# Helix Mutations at a Nonpolar Groove Ringed by Charge

## The chemical problem

The target is a four helix bundle protein from Bacteroidota. The site addressed here is chemically mixed. Target residues Leu37, Cys81, Ala84, Ile87 and Leu88 offer nonpolar surface, but Glu32, Glu33, Glu77 and Glu83 surround it with negative charge, and Arg43 and Lys89 add positive charge. A binder must cover the nonpolar part without burying a charge that has no partner.

The binder is a 94-residue minibinder. Its helix 1 lays Arg11, Ile12, Ala15, Phe18, Leu19 and Leu22 along the target's nonpolar surface, while Arg25 forms a salt bridge with target Glu77. Its helix 2 contributes Asn66, Arg69, Ile70 and Asn73 around target Leu88, Lys89 and Phe90. The structures and binding effects below are plausible, but they are computed, not measured.

Target sequence: MLNLSHKKLIAWQRAIEFLPVLYQLAEKLPNEERYNLVSQMKRAGLSVSNNLAEGSSRKSKLEKNRFFEIACSSLVEIDNCIEASLILKFLSKNDINNAETKLEEMFKLISGLIASNNK

Starting design: SDEELEEEIERIRRAIKFLSRLFRRLPRDAVEEYLHDHHHHHHGGGEARRKFKRDYRRIKRDYRRNMRRIYNNVENPYVKKAVKKIIKEEMKKN

Here is the predicted structure of the unmutated complex.
């Protein structure tokens, strides 16, 4: 197991901790969504942590923020999947409370990383 | 209120557009990858091509069913009319 600097990022730690929450939420969707909403949720979840790690490894603030912005876009994609699932009534508000809280925290953390690099 | 109705329409519009983008990004590459792996078949159309056609028909059916589900779930007539128009516009892009 590599000892890399991204593992010290709170945002990365939260993204890794979120994966089982997201995967459990995706399991509540109908089987027909396996190659649609389920696949998209899982890909977007992995993309958050992967892009945080990639950005952390880059030297320049501009390069870092390019990857951190992709991580933010991946959070928006997860939010879109959940919102579509609510509108389709595949999920209820009771199903998403934990995921919603964790998404909000991650969005604030990643936005803060981006803002600090722009200064 | 009218503001609440417009917010509901915009929530639903975003979901319809998002689901439509996912449908349009259907991974045709997965079937072509299968066809590439099975190019040595001498009898033409392979199992991978038939599987892709079955999967695509299923995904298209499920997309259309999800559009109907969204429309049927809306109770307010003003919102329902707007949603019907949005679905029609998005499906024309497919």
């Amino acid at each position: 197991m590599l000892n890399l600097s991204h593992k010290k990022l709170i945002a990365w730690q939260r993204a890794i901790e979120f994966l089982p929450v997201l995967y459990q939420l995706a399991e509540k969707l109908p089987n027909e969504e396996r190659y649609n909403l389920v696949s998209q949720m899982k890909r977007a979840g992995l993309s958050v942590s992967n892009n945080l790690a990639e950005g952390s490894s880059r030297k320049s603030k501009l390069e870092k923020n390019r990857f951190f912005e992709i991580a933010c876009s991946s959070l928006v994609e997860i939010d879109n999947c959940i919102e579509a699932s609510l509108i389709l009534k595949f999920l209820s508000k009771n199903d998403i409370n934990n995921a919603e809280t964790k998404l909000e925290e991650m969005f604030k953390l990643i936005s803060g990383l981006i803002a600090s690099n722009n200064k | 209120s009218d503001e609440e109705l417009e917010e509901e329409i915009e929530r639903i519009r975003r979901a319809i557009k998002f689901l439509s983008r996912l449908f349009r990004r259907l991974p045709r590459d997965a079937v072509e990858e299968y066809l590439h792996d099975h190019h040595h078949h001498h009898h033409g159309g392979g199992e991978a091509r038939r599987k892709f056609k079955r999967d695509y028909r299923r995904i298209k059916r499920d997309y259309r069913r999800n559009m109907r589900r969204i429309y049927n779930n809306v109770e307010n007539p003003y919102v329902k009319k707007a949603v019907k128009k949005i679905i029609k516009e998005e499906m024309k892009k497919n």

Each mutant is compared with the best design so far, which at first is the starting design.

## Leu22Ala and Asp62Val

This mutant puts alanine in place of Leu22 on helix 1 and valine in place of Asp62 on helix 2. The pair is predicted to be harmless, and the starting design is kept. Leu22 rests on target Gln40, which the smaller alanine hardly reaches. Val62 lies loosely near target Glu32, Glu33 and Asn36. Losing bulk at one position may be offset by losing a negative charge beside glutamates at the other.

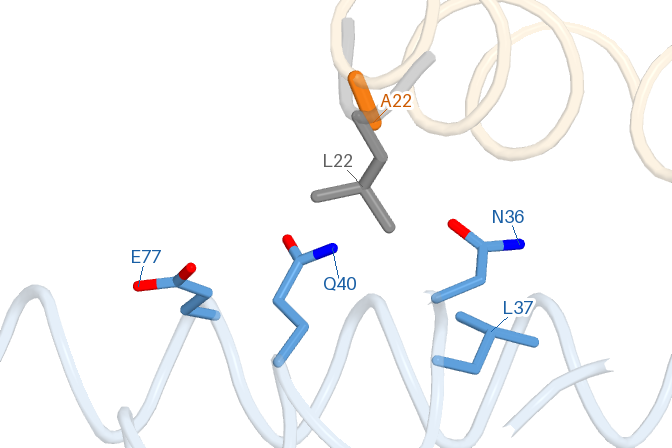
Alanine in place of Leu22, with the old side chain gray, the new one orange and target residues, including Asn36, Leu37 and Gln40, blue. Each close-up shows one of several predicted models, with close polar atoms joined by dashes; some don't hold up in repeat predictions, and the text doesn't count them.

## Leu19Lys, Leu22Val and Asn73Ser

Here lysine replaces Leu19, valine replaces Leu22 and serine replaces Asn73. The mutant is far inferior by the score and is not carried forward. In the starting design, Leu19 covers target Leu37 and Ala84, Leu22 meets Gln40, and Asn73 lies against Lys89. The mutant has no reliable predicted pose, so its new contacts cannot be read. A charged lysine facing nonpolar Leu37 and Ala84 is a likely contributor.

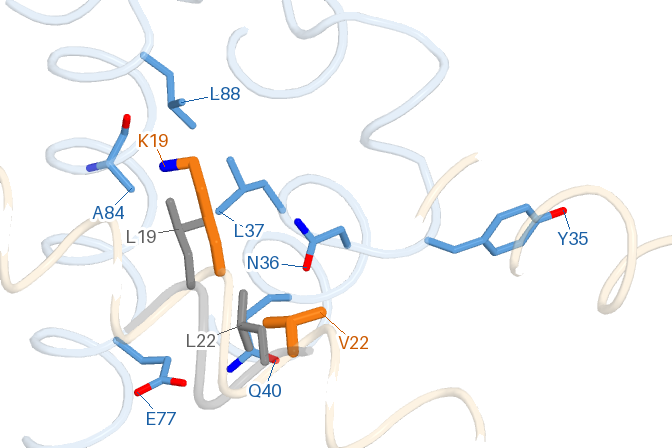
Lysine in place of Leu19 and valine in place of Leu22, laid onto the earlier design's pose, near target Leu37, Gln40 and Ala84.

## Ala15Val, Ala48His and Asp62Asn

Valine replaces Ala15 on helix 1, and on helix 2 histidine replaces Ala48 and asparagine replaces Asp62. By the score this mutant is superior, and it becomes the best design so far. Val15 keeps the contacts with target Ala84 and Ile87 and adds Glu83. The Asn62 side chain hydrogen-bonds to the backbone of target Glu32, and the residue also hydrogen-bonds to Glu33. Position 48 touches nothing on the target before or after. Removing a negative charge next to two glutamates probably helps, though the mutations are not tested apart.

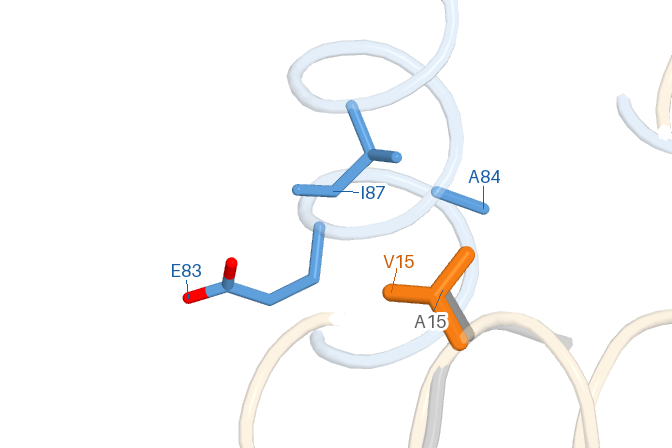
Valine in place of Ala15, beside target Glu83, Ala84 and Ile87.

## Glu7Lys, Asn72Asp and Glu89Lys

Lysine replaces Glu7 on helix 1, aspartate replaces Asn72 on helix 2, and lysine replaces Glu89 on helix 3. The set is predicted to be harmless, and the best design so far is unchanged. None of these positions has a steady contact with the target, either before or after. The charges change away from the interface, which fits the lack of effect.

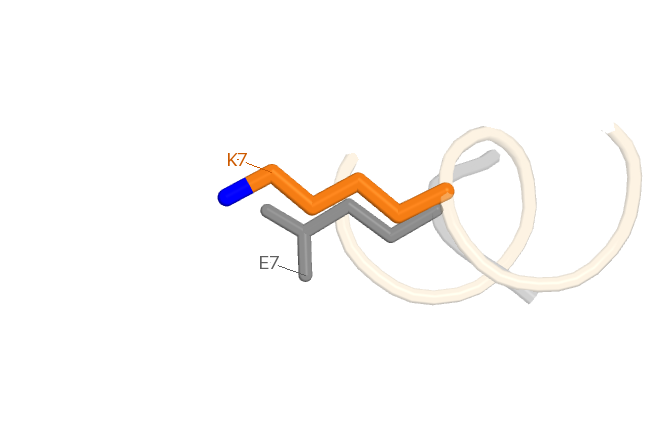
Lysine in place of Glu7, with no target residue close enough to be drawn.

## Phe18Trp, Leu22Val and Arg69Thr

Tryptophan replaces Phe18, valine replaces Leu22 and threonine replaces Arg69. Together they are predicted to be harmful, and the mutant is set aside. Trp18 keeps Phe18's contacts with target Asn80, Cys81 and Ala84 and reaches Leu37 and Gln40 as well. Val22 still meets Gln40. Thr69 keeps Leu88 but loses Phe90, and Leu19 loses Leu37. Shortening Arg69 may cost more than the larger ring at position 18 returns.

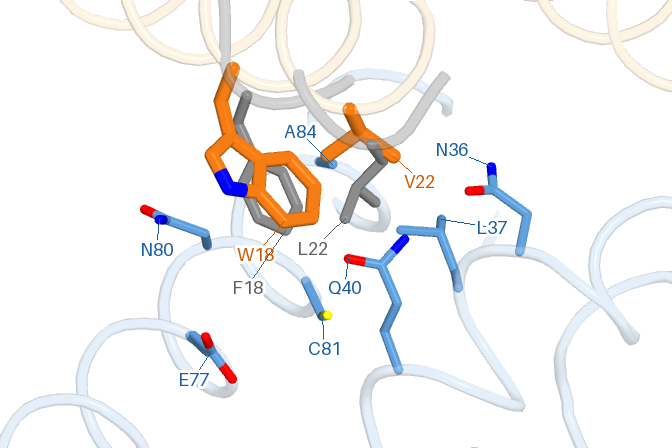
Tryptophan in place of Phe18 and valine in place of Leu22, near target Leu37, Gln40, Cys81 and Ala84.

## Pro27Lys and Asn73Leu

Lysine replaces Pro27 near the end of helix 1, and leucine replaces Asn73 on helix 2. This mutant is superior by the score and becomes the best design so far. Asn73 had a side-chain hydrogen bond to the backbone of target Ile87 and a contact with Lys89. Leu73 gives up the hydrogen bond, keeps Lys89 and gains Leu88. Position 27 makes no steady contact in either design. Elsewhere, Arg58 now meets target Tyr35 and Arg65 meets Glu32, while Asn62 loses its bond to Glu33. A nonpolar side chain beside Leu88 plausibly contributes to the gain.

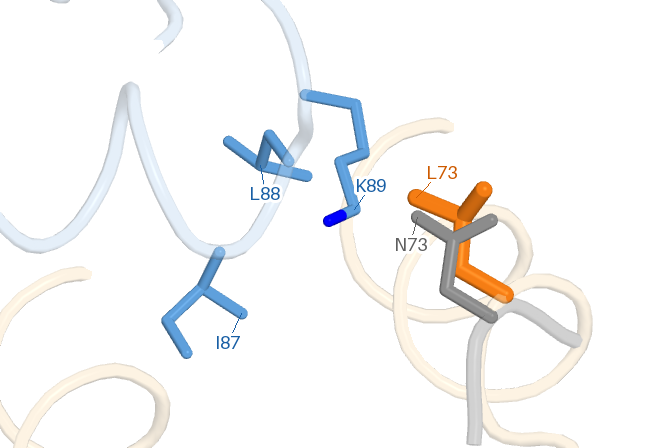
Leucine in place of Asn73, beside target Ile87, Leu88 and Lys89.

## Phe23Lys and Gly46Arg

Lysine replaces Phe23 on helix 1 and arginine replaces Gly46 on helix 2. The pair is predicted to be harmless, and the best design so far stands. Neither position has a steady target contact in either design. Leu19 loses its contact with target Ala84, yet the ranking hardly moves. As both new side chains lie clear of the target, their charge probably matters little to binding.

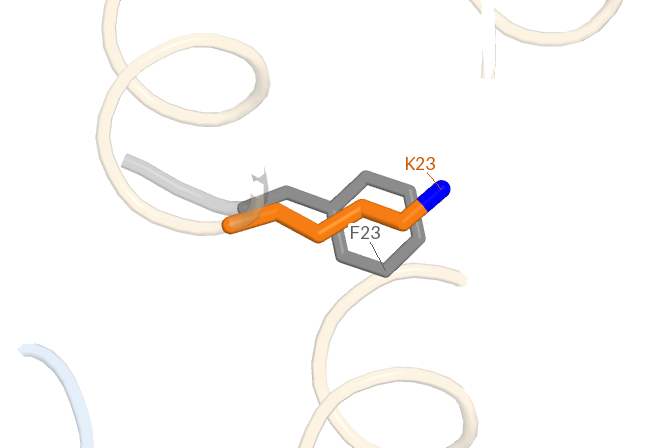
Lysine in place of Phe23, with no target residue close enough to be drawn.

## Arg25Tyr, Arg69Met and Ile70Leu

Tyrosine replaces Arg25, methionine replaces Arg69 and leucine replaces Ile70. The mutant is far inferior by the score and is dropped. Arg25 had a salt bridge with target Glu77, despite lying close to the like charge of Arg43; Tyr25 only grazes Gln40 and Arg43. Met69 keeps Phe90 but loses Leu88, including the side-chain hydrogen bond to its backbone. Leu70 retains Ile87 and Leu88. The loss of both arginines is the likelier source of harm.

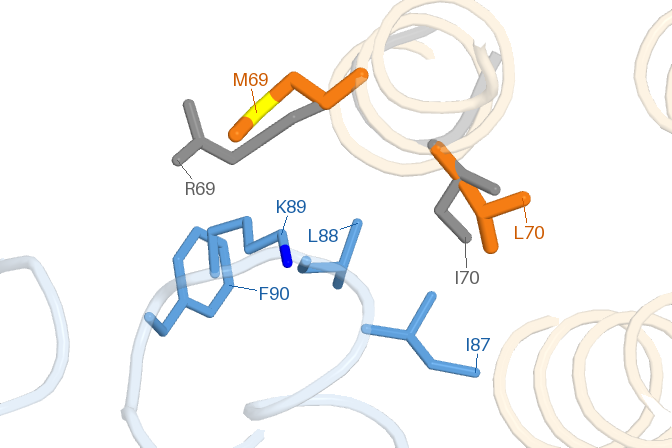
Methionine in place of Arg69 and leucine in place of Ile70, near target Ile87, Leu88 and Phe90.

## Arg11Met, Phe18Lys and Asn66Thr

Methionine replaces Arg11, lysine replaces Phe18 and threonine replaces Asn66. The combination is predicted to be very harmful, so the best design so far is retained. Before the change, Arg11 pairs with target Glu83 and covers Ile87, Phe18 meets Asn80, Cys81 and Ala84, and Asn66 hydrogen-bonds to Glu33 while touching Leu88. The mutant's pose is too uncertain to show what replaces them. Exchanging an aromatic ring for a charge at position 18 probably hurts.

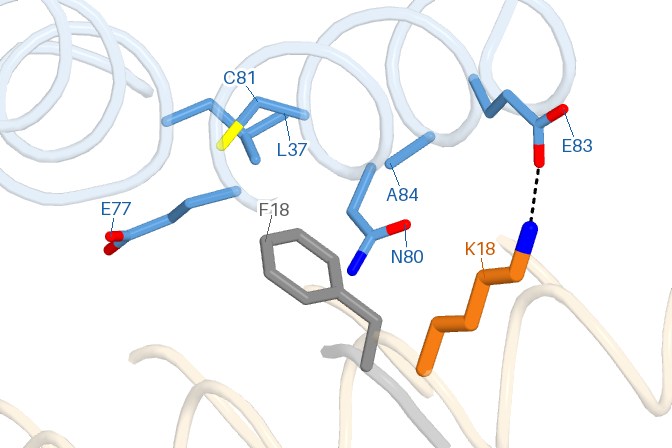
Lysine in place of Phe18, near target Glu77, Asn80, Cys81 and Ala84.

## Arg11Ile, Val15Arg and Leu73Trp

Isoleucine replaces Arg11, arginine replaces Val15 and tryptophan replaces Leu73. By the score the mutant is far inferior, and it is not adopted. It removes the salt bridge from Arg11 to target Glu83, the Val15 contacts with Glu83, Ala84 and Ile87, and the Leu73 contacts with Leu88 and Lys89. No trustworthy pose is predicted for the result. Arg15 could in principle pair with Glu83, but its bulk and charge may suit Ala84 and Ile87 poorly.

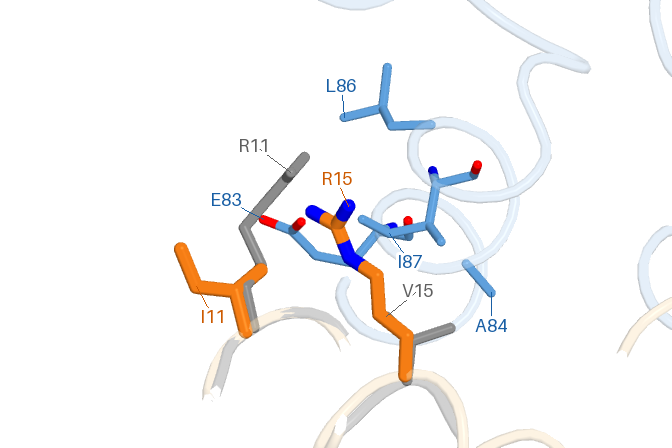
Arginine in place of Val15 and isoleucine in place of Arg11, laid onto the earlier design's pose, near target Glu83, Ala84 and Ile87.

## Ile12Val, Leu19His and Leu22Ile

Valine replaces Ile12, histidine replaces Leu19 and isoleucine replaces Leu22, all on helix 1. This set is predicted to be very harmful and goes no further. Val12, like Ile12, only grazes target Ile87. His19 keeps Ala84 and even gains Leu37, while Ile22 keeps Gln40 but loses Asn36. The contacts alone do not explain so large a drop; the polarity of histidine against nonpolar neighbors is one possible cause.

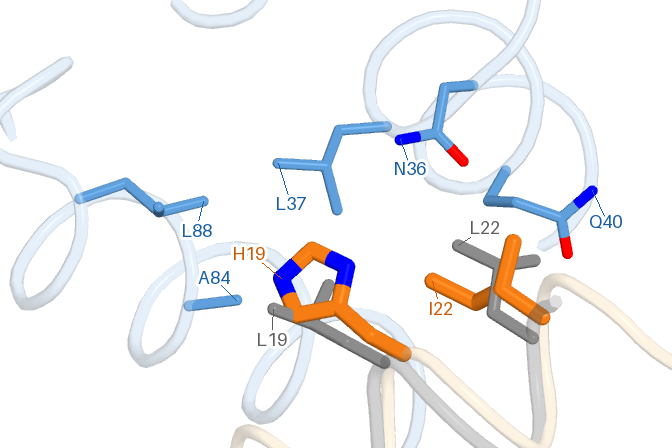
Histidine in place of Leu19 and isoleucine in place of Leu22, near target Asn36, Leu37, Gln40 and Ala84.

## Leu22Ala, Arg58Leu and Arg65Gln

Alanine replaces Leu22, leucine replaces Arg58 and glutamine replaces Arg65. The mutant is inferior by the score, and the best design so far remains. Ala22 has only faint contact with target Asn36 and Gln40, Leu58 loses Tyr35, and Gln65 hardly meets Glu32. Asn62 gains hydrogen bonds to Glu33 and Asn36, but these do not rescue the ranking. Removing positive charge near the target's glutamates may contribute.

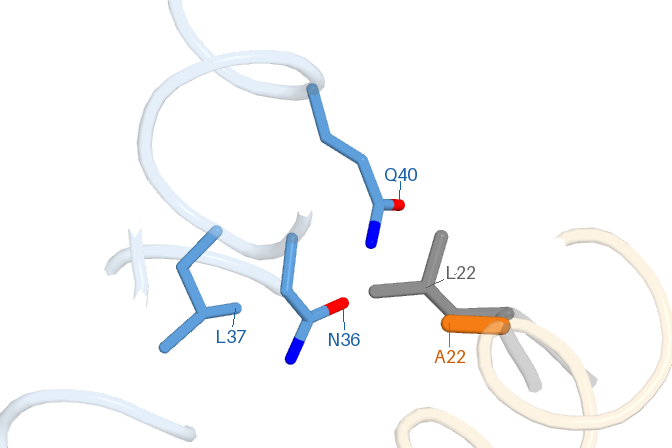
Alanine in place of Leu22, near target Asn36, Leu37 and Gln40.

## Ile12Glu and Arg25Glu

Glutamate replaces both Ile12 and Arg25 on helix 1. The pair is predicted to be very harmful and is rejected. Ile12 had only a light contact with target Ile87, whereas Arg25 held the salt bridge with Glu77. No dependable pose is predicted for the mutant. Glu25 would set a negative charge against Glu77, a likely penalty even with Arg43 nearby.

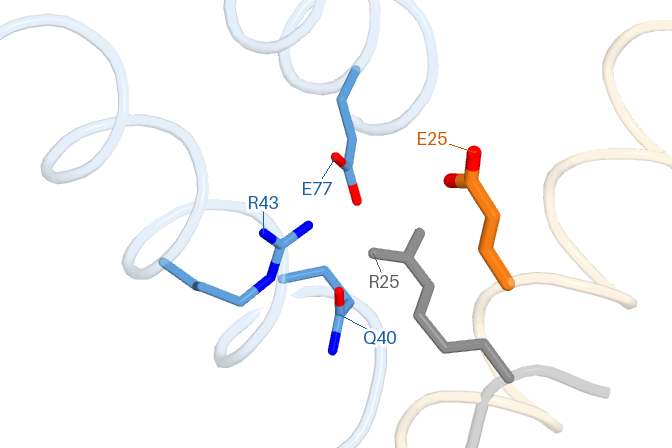
Glutamate in place of Arg25, laid onto the earlier design's pose, near target Gln40, Arg43 and Glu77.

## Arg11Phe and Leu19Ala

Phenylalanine replaces Arg11 and alanine replaces Leu19. The mutant is far inferior by the score, leaving the best design so far in place. The binder shifts on the target: Phe11 now meets target Ile70 instead of Glu83 and Ile87, and Ala19 barely reaches Asn80. Phe18 loses Ala84, and Arg65 loses Glu32. Losing the charge at position 11 and the bulk at position 19 may both loosen the original placement.

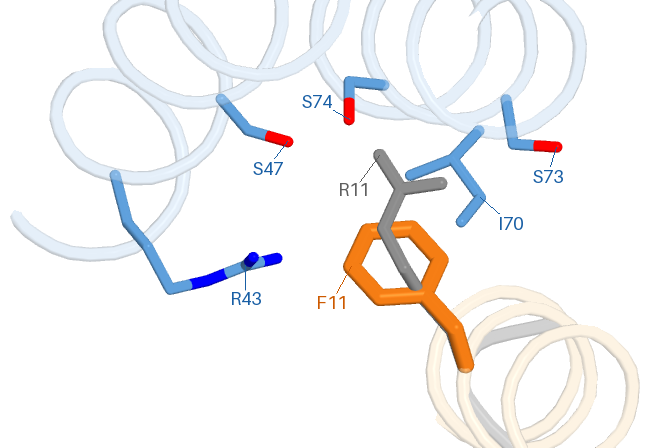
Phenylalanine in place of Arg11, with the old binder laid onto the new pose, near target Arg43, Ile70 and Ser74.

## Leu26Thr, Asn62Lys and Leu73Phe

Threonine replaces Leu26, lysine replaces Asn62 and phenylalanine replaces Leu73. Together they are predicted to be very harmful, and none is kept. Thr26 loses a slight contact with target Tyr35 and Asn36. Lys62 keeps the hydrogen bond to the backbone of Glu32 and adds Asn36, and Phe73 still meets Leu88 and Lys89. Elsewhere, Arg25 loses its salt bridge with Glu77, and Arg58 and Arg65 lose their contacts. Which mutation causes these losses is unclear.

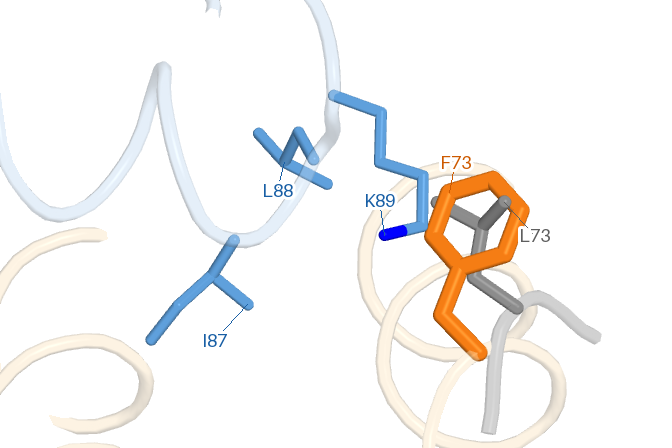
Phenylalanine in place of Leu73, beside target Ile87, Leu88 and Lys89.

## Val15Thr, Phe18Glu and Ile70Leu

Threonine replaces Val15, glutamate replaces Phe18 and leucine replaces Ile70. By the score this mutant is far inferior, and the best design so far is unchanged. Thr15 loses target Glu83, Glu18 keeps only Asn80, and Leu70 keeps Leu88 but not Ile87. The binder also shifts. A negative charge at position 18, in a region that includes Glu77, is a probable cause.

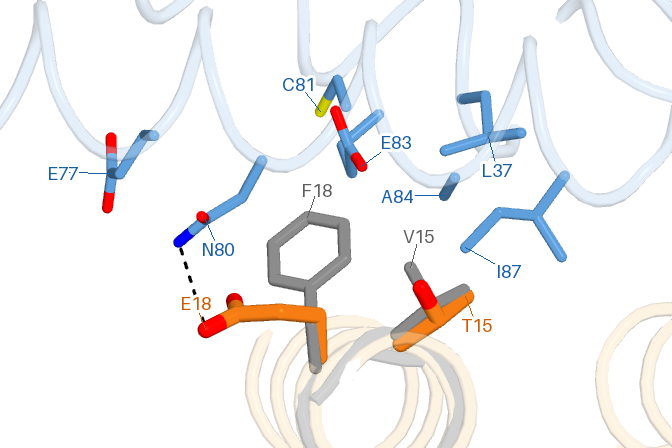
Glutamate in place of Phe18 and threonine in place of Val15, near target Glu77, Cys81, Ala84 and Ile87.

## Phe18Leu and Arg69Gln

Leucine replaces Phe18 and glutamine replaces Arg69. The pair is predicted to be very harmful and is not carried forward. Leu18 keeps target Asn80 but loses Cys81 and Ala84. Gln69 preserves Leu88 and the side-chain hydrogen bond to its backbone, but loses Phe90. Both new side chains are smaller, which probably leaves the surface less well covered.

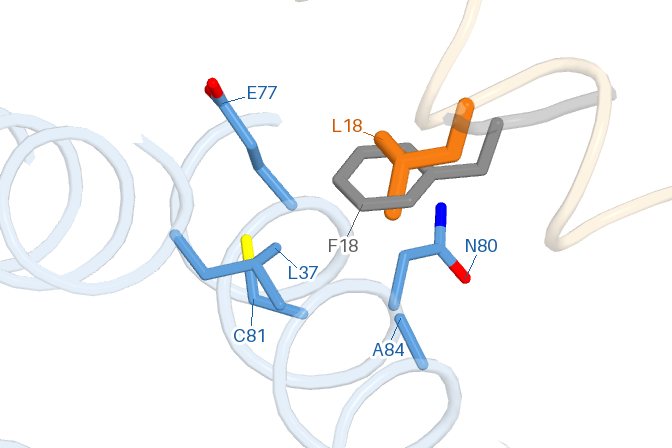
Leucine in place of Phe18, near target Asn80, Cys81 and Ala84.

## The best design overall

The best design overall is the Pro27Lys and Asn73Leu mutant, which also carries Val15, His48 and Asn62. It is far superior to the starting design by the score, and its predicted interface is confident.

Final design: SDEELEEEIERIRRVIKFLSRLFRRLKRDAVEEYLHDHHHHHHGGGEHRRKFKRDYRRIKRNYRRNMRRIYNLVENPYVKKAVKKIIKEEMKKN

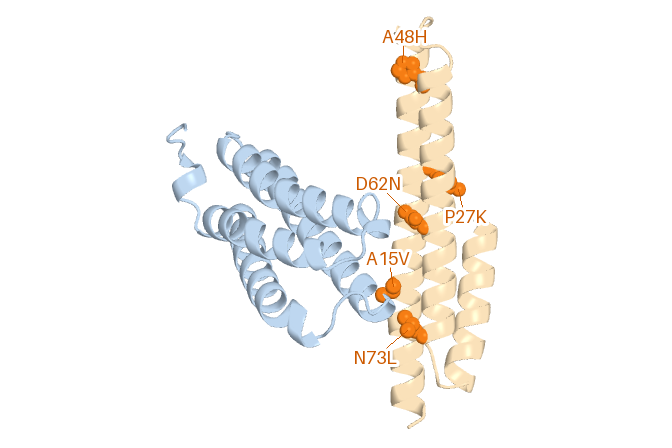
The whole final complex, with the target pale blue, the binder pale orange and the side chains that differ from the start shown as orange spheres.

## What this target wants from a binder

The predictions favor a nonpolar stripe on helix 1 framed by well-placed positive charge. Position 18 favors phenylalanine: mutants with tryptophan, leucine, lysine or glutamate there all rank lower. Position 19 favors leucine over lysine, histidine or alanine, and position 15 appears to suit a small nonpolar valine. Position 22 is more tolerant, since alanine appears in one harmless mutant as well as a harmful one.

Arginine is favored at position 11, near target Glu83 and Ile87, at position 25, opposite Glu77, and at position 69, by Leu88 and Phe90. Every mutant that replaces one of them ranks lower. Arg58 and Arg65 probably help too, but were changed only together, alongside Leu22.

On helix 2, asparagine at position 62 suits the neighborhood of target Glu32 and Glu33, and leucine at position 73 suits Leu88 and Lys89. Mutants with the larger rings of phenylalanine or tryptophan at position 73 fare badly. Asn66 and Ile70 are also best left alone on this evidence.

What to avoid is negative charge facing the target's glutamates, and charge of either sign against its nonpolar surface. Positions without target contact tolerate several changes. Because every mutant combines mutations, these preferences are inferences about positions, not isolated effects.